# Nanobody replacements at a helical site on a DUF2007 protein

A lone tyrosine is the only aromatic residue at this site on a DUF2007 domain-containing protein from Marinilabiliaceae. Its mostly helical surroundings mix small and aliphatic side chains with several acidic ones.

Target sequence: MKRIIYGHRVDIEIYKALLEEADITCLVKNEFEEAASAGFGSGLPGNADLFVDESDFDKAETIINAYKESNE

Starting nanobody, numbered sequentially rather than by an antibody scheme: QVQLVESGGGLVQAGGSLRLSCAASGINLLILTTAWYRQDPGKQRALVARITPAGRITYDDSVKGRFTISRDNAKNTVHLQMNSLKPEDTAVYYCNASNRRLGLDYWGQGTQVTVSS

This is the structural model for those sequences.
């Protein structure tokens, strides 16, 4: 899996919902929990990373960008 | 603001064809499930055809093999190709675009399809 976007958890959950409607498997990783487990101190508690399969990366990026354009 | 505008309806003889179009503005149909519904007088709207963002398509049994739904992402438009039309296909047809998880639900004004025998 490849990281596609990093941001606030609320936004990441929106992107996850959009990708799931398109049958794109994705994974949310909490930056705070990830940084703490690696021993480099704490990350930002409100932020997360979104990961997708490499084969879906271009399609997922198109969907996320389409959403952002519709909301700007 | 979001708008859905249907076109392509009209009067056609049985056995004929029509192509309905639904043009969207204010939102990208790529992120929405789009569908065509029909409404008969005094009844609730009934699903005719639906296409999801993943491209999964569902048809009502009465139109399978005769109607084809498609989405043109470049033109932000969804179409319903209606072949082998029957008088019972007469109804107002509505374009719907929705996303249940985001609470979005948009409707067009409808277009009349009338099939004469």
């Amino acid at each position: 899996m490849k990281r596609i976007i990093y941001g606030h958890r609320v936004d990441i959950e929106i992107y996850k919902a959009l990708l799931e409607e398109a049958d794109i498997t994705c994974l949310v990783k909490n930056e705070f929990e990830e940084a703490a487990s690696a021993g480099f101190g704490s990350g930002l508690p409100g932020n997360a990373d979104l990961f997708v399969d490499e084969s879906d990366f271009d399609k997922a990026e198109t969907i996320i960008n389409a959403y952002k354009e519709s909301n700007e | 603001q979001v708008q859905l505008v249907e076109s392509g309806g009209g009067l056609v003889q049985a056995g004929g064809s029509l192509r309905l179009s639904c043009a969207a503005s204010g939102i990208n149909l790529l992120i929405l499930t789009t569908a065509w519904y029909r409404q008969d007088p005094g009844k609730q709207r009934a699903l005719v055809a639906r296409i999801t963002p993943a491209g999964r398509i569902t048809y009502d049994d009465s139109v399978k093999g005769r109607f084809t739904i498609s989405r043109d992402n470049a033109k932000n438009t969804v179409h319903l190709q209606m072949n082998s039309l029957k008088p019972e296909d007469t109804a107002v047809y509505y374009c719907n675009a929705s996303n249940r998880r985001l609470g979005l639900d948009y409707w067009g004004q409808g277009t009349q399809v009338t099939v004469s025998s």

All structures and binding changes here came from computer prediction, and none was measured. Each candidate was built on the best design so far, the current lead, and compared with it.

## I31F

The binder's Ile31, in CDR1, rested against the target's Tyr67. Replacing it with phenylalanine was expected to make little difference. The ring reached target Leu18, Ala66 and Ser70 as well as Tyr67, but wider contact brought no clear gain, so Ile31 stayed.

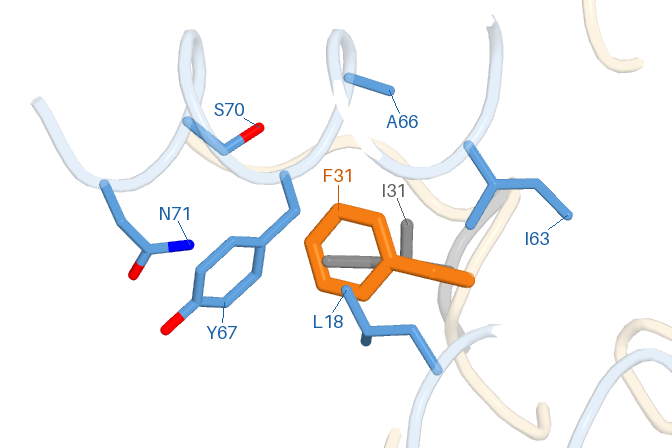
I31F near target Leu18, Ala66, Tyr67 and Ser70, with the old side chain gray, the new one orange and target residues blue. Throughout, dashed lines are the polar contacts of just the one model drawn; some don't hold up in repeat predictions, and the text doesn't count them.

## L30N+R101W

The binder's Leu30, in CDR1, lay against target Thr62 and Ile63. Its Arg101, in CDR3, touched target Ala17 and formed salt bridges with Glu20 and Glu21. This candidate was expected to be a weaker binder and was dropped. It had no reliable pose, and the loss could not be assigned to either replacement.

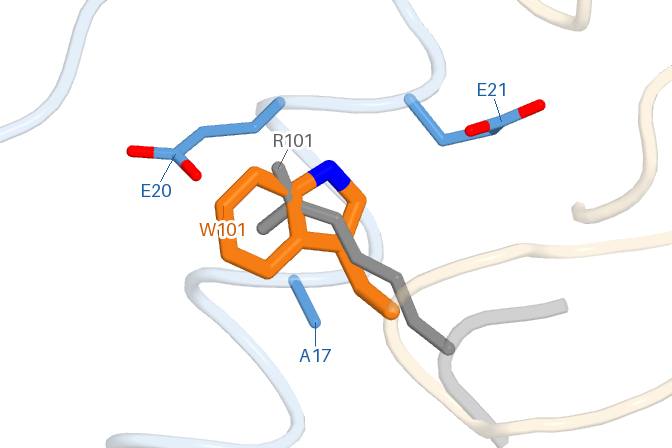
R101W beside target Ala17, Glu20 and Glu21.

## L30N

Here asparagine replaced the binder's Leu30, the partner of target Thr62 and Ile63, with Arg101 intact. This too was expected to hurt, showing that L30N alone was enough for a setback. No dependable pose emerged, but a polar amide probably suited this greasy patch poorly.

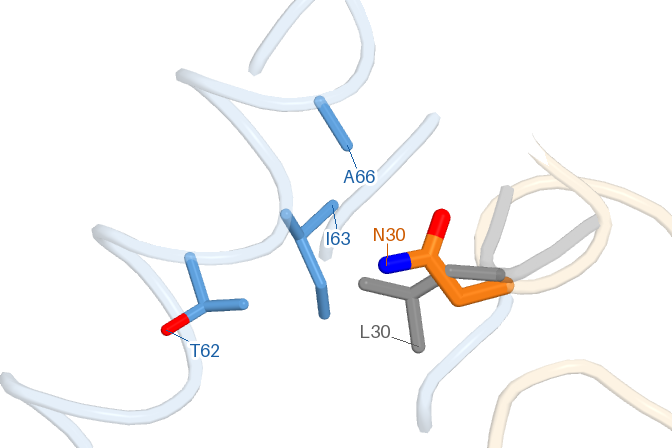
L30N overlaid on the earlier pose, near target Thr62, Ile63 and Ala66.

## L102F

The binder's Leu102, in CDR3, nestled against target Ile14 and Leu18. With phenylalanine there, weaker binding was expected, and leucine was kept. The candidate's placement was uncertain. Since both side chains are hydrophobic, the ring's size or flat shape may have been the problem.

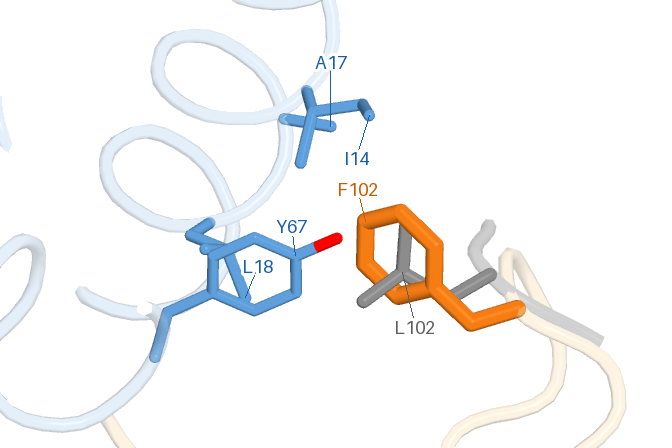
L102F among target Ile14, Ala17, Leu18 and Tyr67.

## N28Q

The binder's Asn28, in CDR1, touched target Ala66 and made a backbone hydrogen bond with Ser70. Glutamine was expected to help greatly, and this candidate became the current lead.

Gln28 kept both contacts and added a hydrogen bond to target Glu69, plausibly because the extra methylene brought its amide within reach. The binder's Ile27 also gained contact with target Ser70, and its Asn99 with Glu21, so the benefit may have extended beyond one bond.

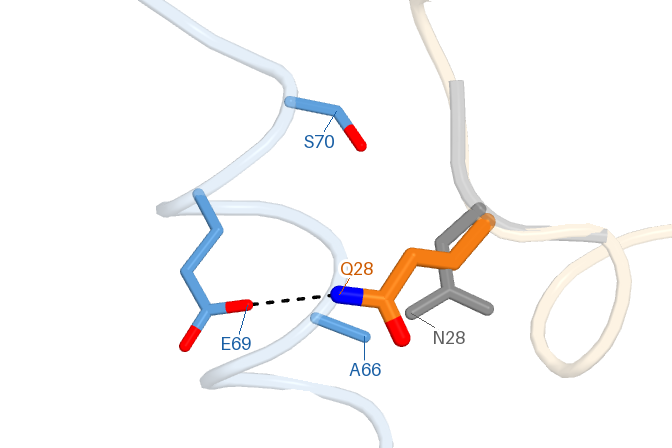
N28Q with target Ala66, Glu69 and Ser70.

## L30I

In the current lead, the binder's Leu30 sat against target Ile63 and Ala66. Its isomer isoleucine was expected to give a much weaker binder and was not adopted. Ile30 only grazed target Thr62, Ile63 and Ala66, and the binder's Ile31 lost contact with Ile63. Branching closer to the backbone probably kept the side chain from filling the same space.

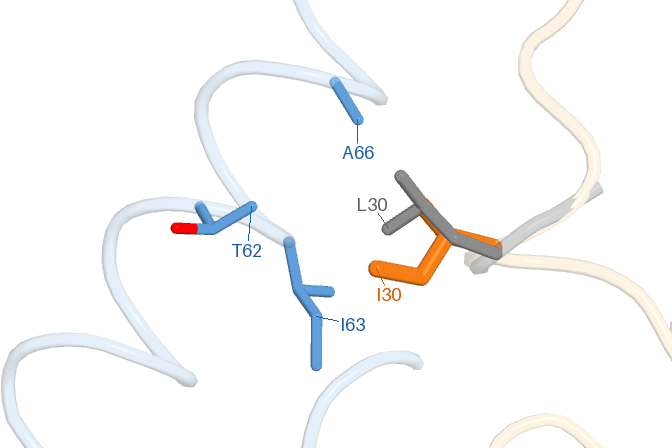
L30I next to target Thr62, Ile63 and Ala66.

## L102H

Histidine replaced the binder's Leu102, which now covered target Ile14, Ala17 and Leu18. The replacement was expected to hurt badly, so the current lead stood. No trustworthy pose was found, though a polar ring seemed a poor match for three nonpolar side chains.

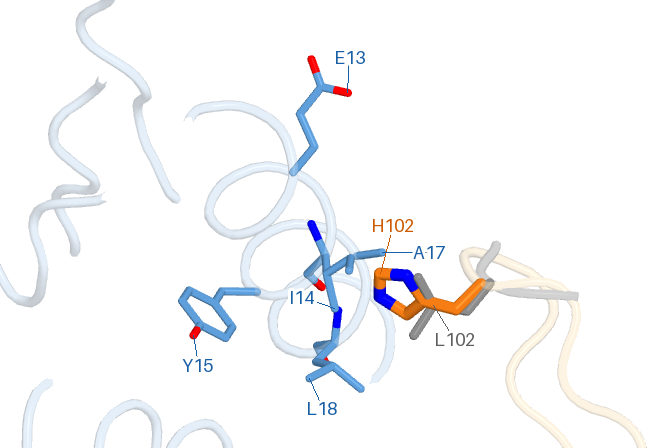
L102H overlaid on the earlier pose, near target Ile14, Ala17 and Leu18.

## R101G

The binder's Arg101, which touched target Ala17 and paired with Glu20 and Glu21, was changed to glycine. A far weaker binder was expected, and arginine stayed. The complex could not be modelled with confidence. Glycine removed the side chain and its charge and may also have loosened CDR3.

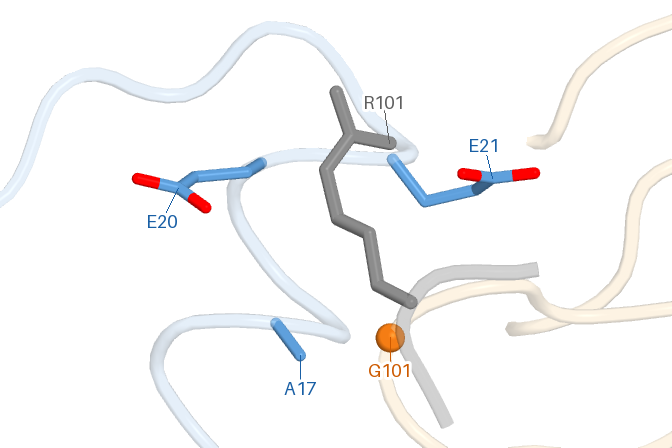
R101G overlaid on the earlier pose, near target Ala17, Glu20 and Glu21.

## R101N

Asparagine was next to replace the binder's Arg101 opposite target Glu20 and Glu21. It was also expected to hurt severely and was discarded. The pose was again unreliable, but the result suggested that a short, neutral amide could not stand in for a long, positive side chain.

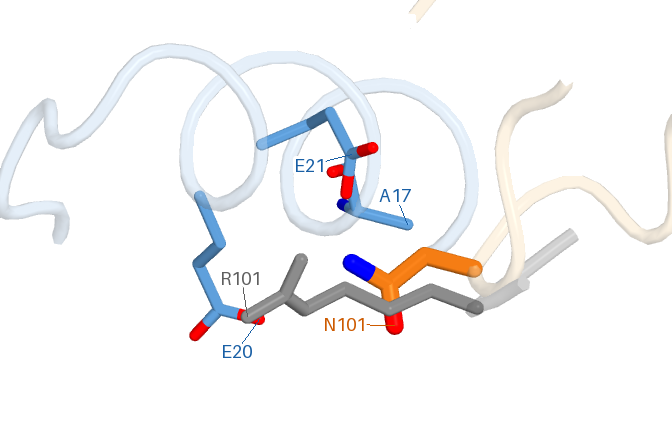
R101N overlaid on the earlier pose, near target Ala17, Glu20 and Glu21.

## R56K+R101K

Two binder arginines became lysines: Arg56 in CDR2, which formed a salt bridge with target Asp23, and Arg101, which bridged to Glu20 and Glu21. Together the replacements were expected to help, and both entered the current lead.

Lys56 had no persistent target contact, Lys101 kept only the Glu20 salt bridge, and the binder's Asn99 drew back from Glu21. These losses did not explain the gain, and neither replacement could be credited alone. Still, retaining a positive charge at 101 fitted the earlier results.

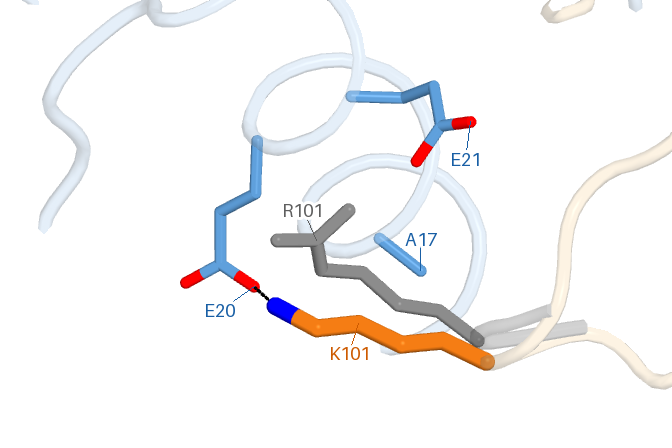
R101K beside target Ala17, Glu20 and Glu21.

## N99L

The binder's Asn99, in CDR3, only brushed target Ala17, Leu18 and Glu21. With leucine, expected binding was about the same, and the current lead was retained. Leu99 settled against target Leu18 and Glu21, while the binder's Gln28 lost its backbone hydrogen bond with Ser70. The two effects may have cancelled.

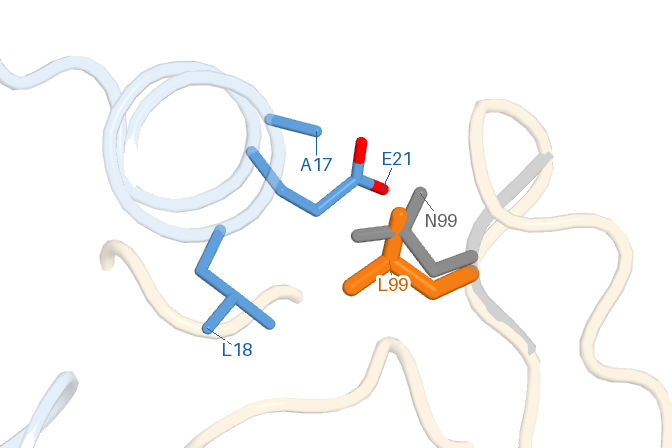
N99L near target Ala17, Leu18 and Glu21.

## L102R

Arginine took the place of the binder's Leu102 over target Ile14, Ala17 and Leu18. This candidate was expected to bind much more weakly and was set aside. It lacked a credible pose. Despite the acids nearby, a long charged group probably fitted poorly on this nonpolar spot.

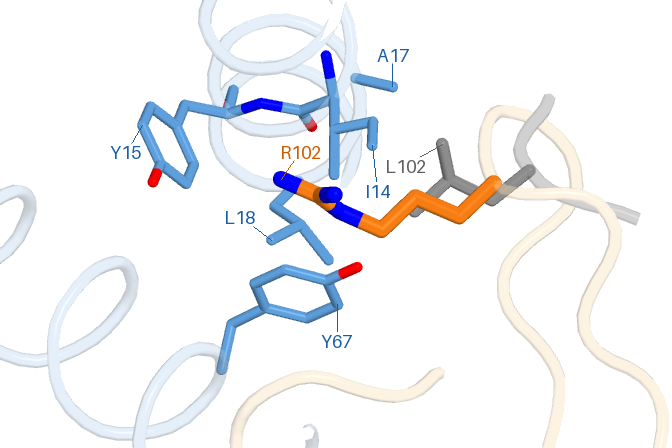
L102R overlaid on the earlier pose, near target Ile14, Ala17, Leu18 and Tyr67.

## N99S

Serine shortened the binder's Asn99, still in light contact with target Ala17, Leu18 and Glu21. It was expected to hurt a great deal, so Asn99 remained.

Ser99 made a hydrogen bond to target Glu21, but the binder's Thr33 lost its own bond to that residue, and its Leu102 lost contact with Ala17. Since leucine was tolerated at 99, the position may have needed some bulk to support its neighbors.

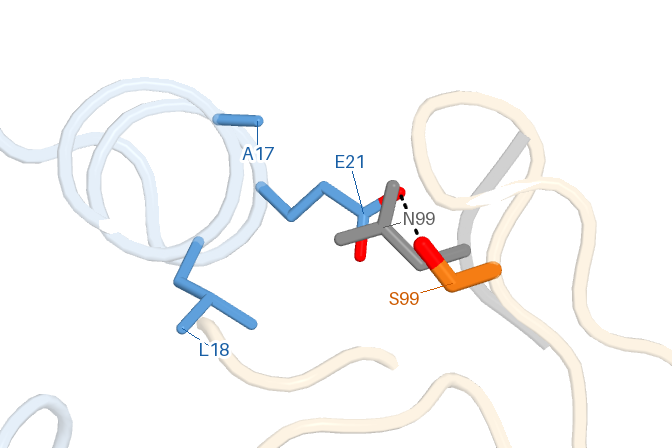
N99S near target Ala17, Leu18 and Glu21.

## L30I with Lys56 and Lys101

Isoleucine again replaced the binder's Leu30, which still lay against target Ile63 and Ala66. Once more a much weaker binder was expected, and leucine stayed. Ile30 merely skimmed target Thr62 and Ala66. The same result in two backgrounds strengthened the inference that shape mattered here.

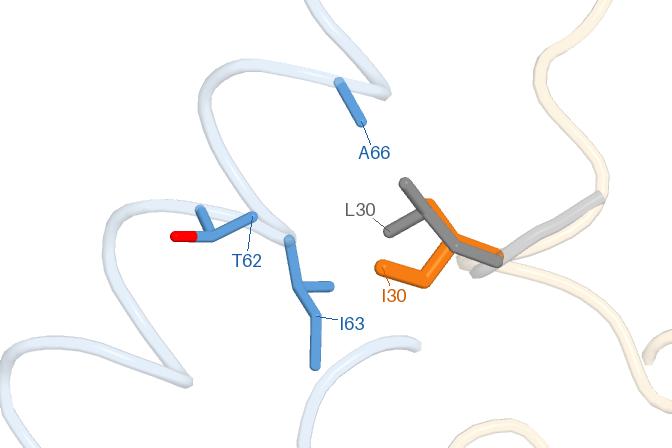
L30I next to target Thr62, Ile63 and Ala66.

## Q28W

The binder's Gln28 touched target Ala66 and made hydrogen bonds with Glu69 and, through backbone, Ser70. Tryptophan was expected neither to help nor to hurt, leaving the current lead unchanged. Trp28 preserved all three interactions. Its indole NH can donate a hydrogen bond much as glutamine's amide does, which may explain the tie.

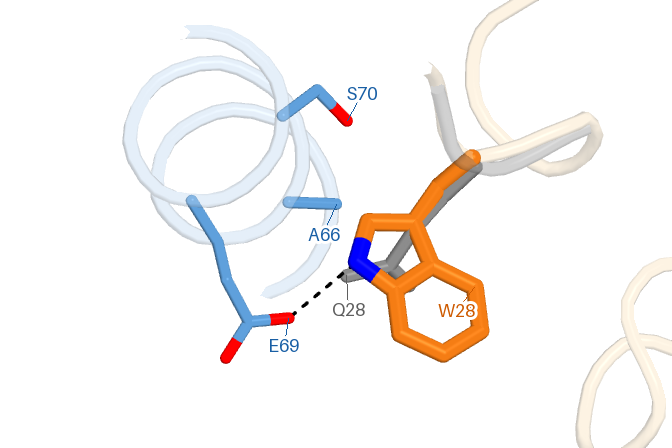
Q28W with target Ala66, Glu69 and Ser70.

## G55D

The binder's Gly55, in CDR2, had no lasting contact with the target. The aspartate candidate was expected to be a stronger binder and became the current lead.

Asp55 made only glancing contact with target Lys59, but the binder's Pro53 gained a backbone hydrogen bond with that lysine. The negative charge may have drawn Lys59 toward the loop, although no salt bridge appeared.

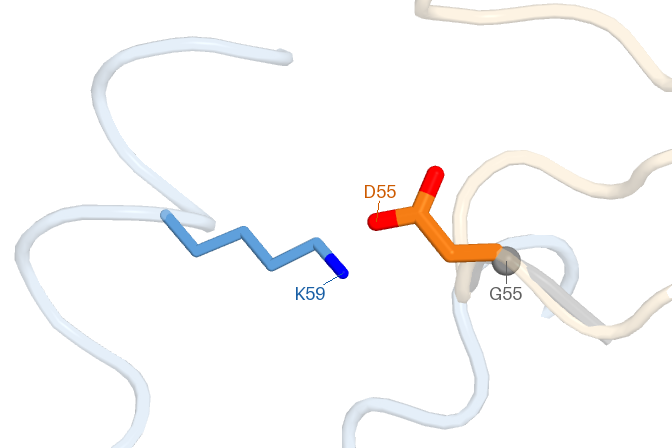
G55D near target Lys59.

## The best design

The best design carried N28Q+G55D+R56K+R101K. It was expected to be a far stronger binder than the start, and its interface was predicted with confidence.

Final sequence: QVQLVESGGGLVQAGGSLRLSCAASGIQLLILTTAWYRQDPGKQRALVARITPADKITYDDSVKGRFTISRDNAKNTVHLQMNSLKPEDTAVYYCNASNRKLGLDYWGQGTQVTVSS

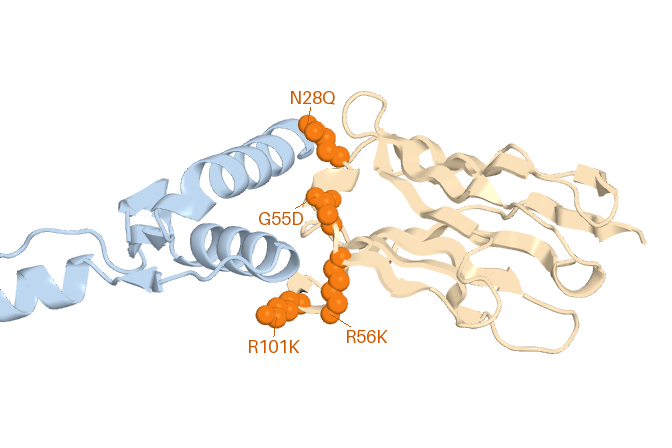
The final complex, with the target pale blue, the binder pale orange and side chains that differ from the start as orange spheres.

## What this target wants from a binder

The predictions favored leucine at two hydrophobic positions: binder 30 against target Ile63 and Ala66, and binder 102 against Ile14, Ala17 and Leu18. They disfavored asparagine or isoleucine at 30, and phenylalanine, histidine or arginine at 102. Binder 31, facing Tyr67, accepted isoleucine or phenylalanine.

Among the polar contacts, they favored a hydrogen bond donor at binder 28 long enough to reach target Glu69, a positive side chain at 101 facing Glu20, and aspartate at 55 near Lys59. Glycine or asparagine at 101 and serine at 99 were replacements to avoid, while the salt bridge from binder 56 to target Asp23 appeared dispensable.

The binder's Thr33, Pro53 and Ala54 completed the modelled interface along target Glu21, Ala22 and Asp23, but they were never varied, so their preferences remained unknown.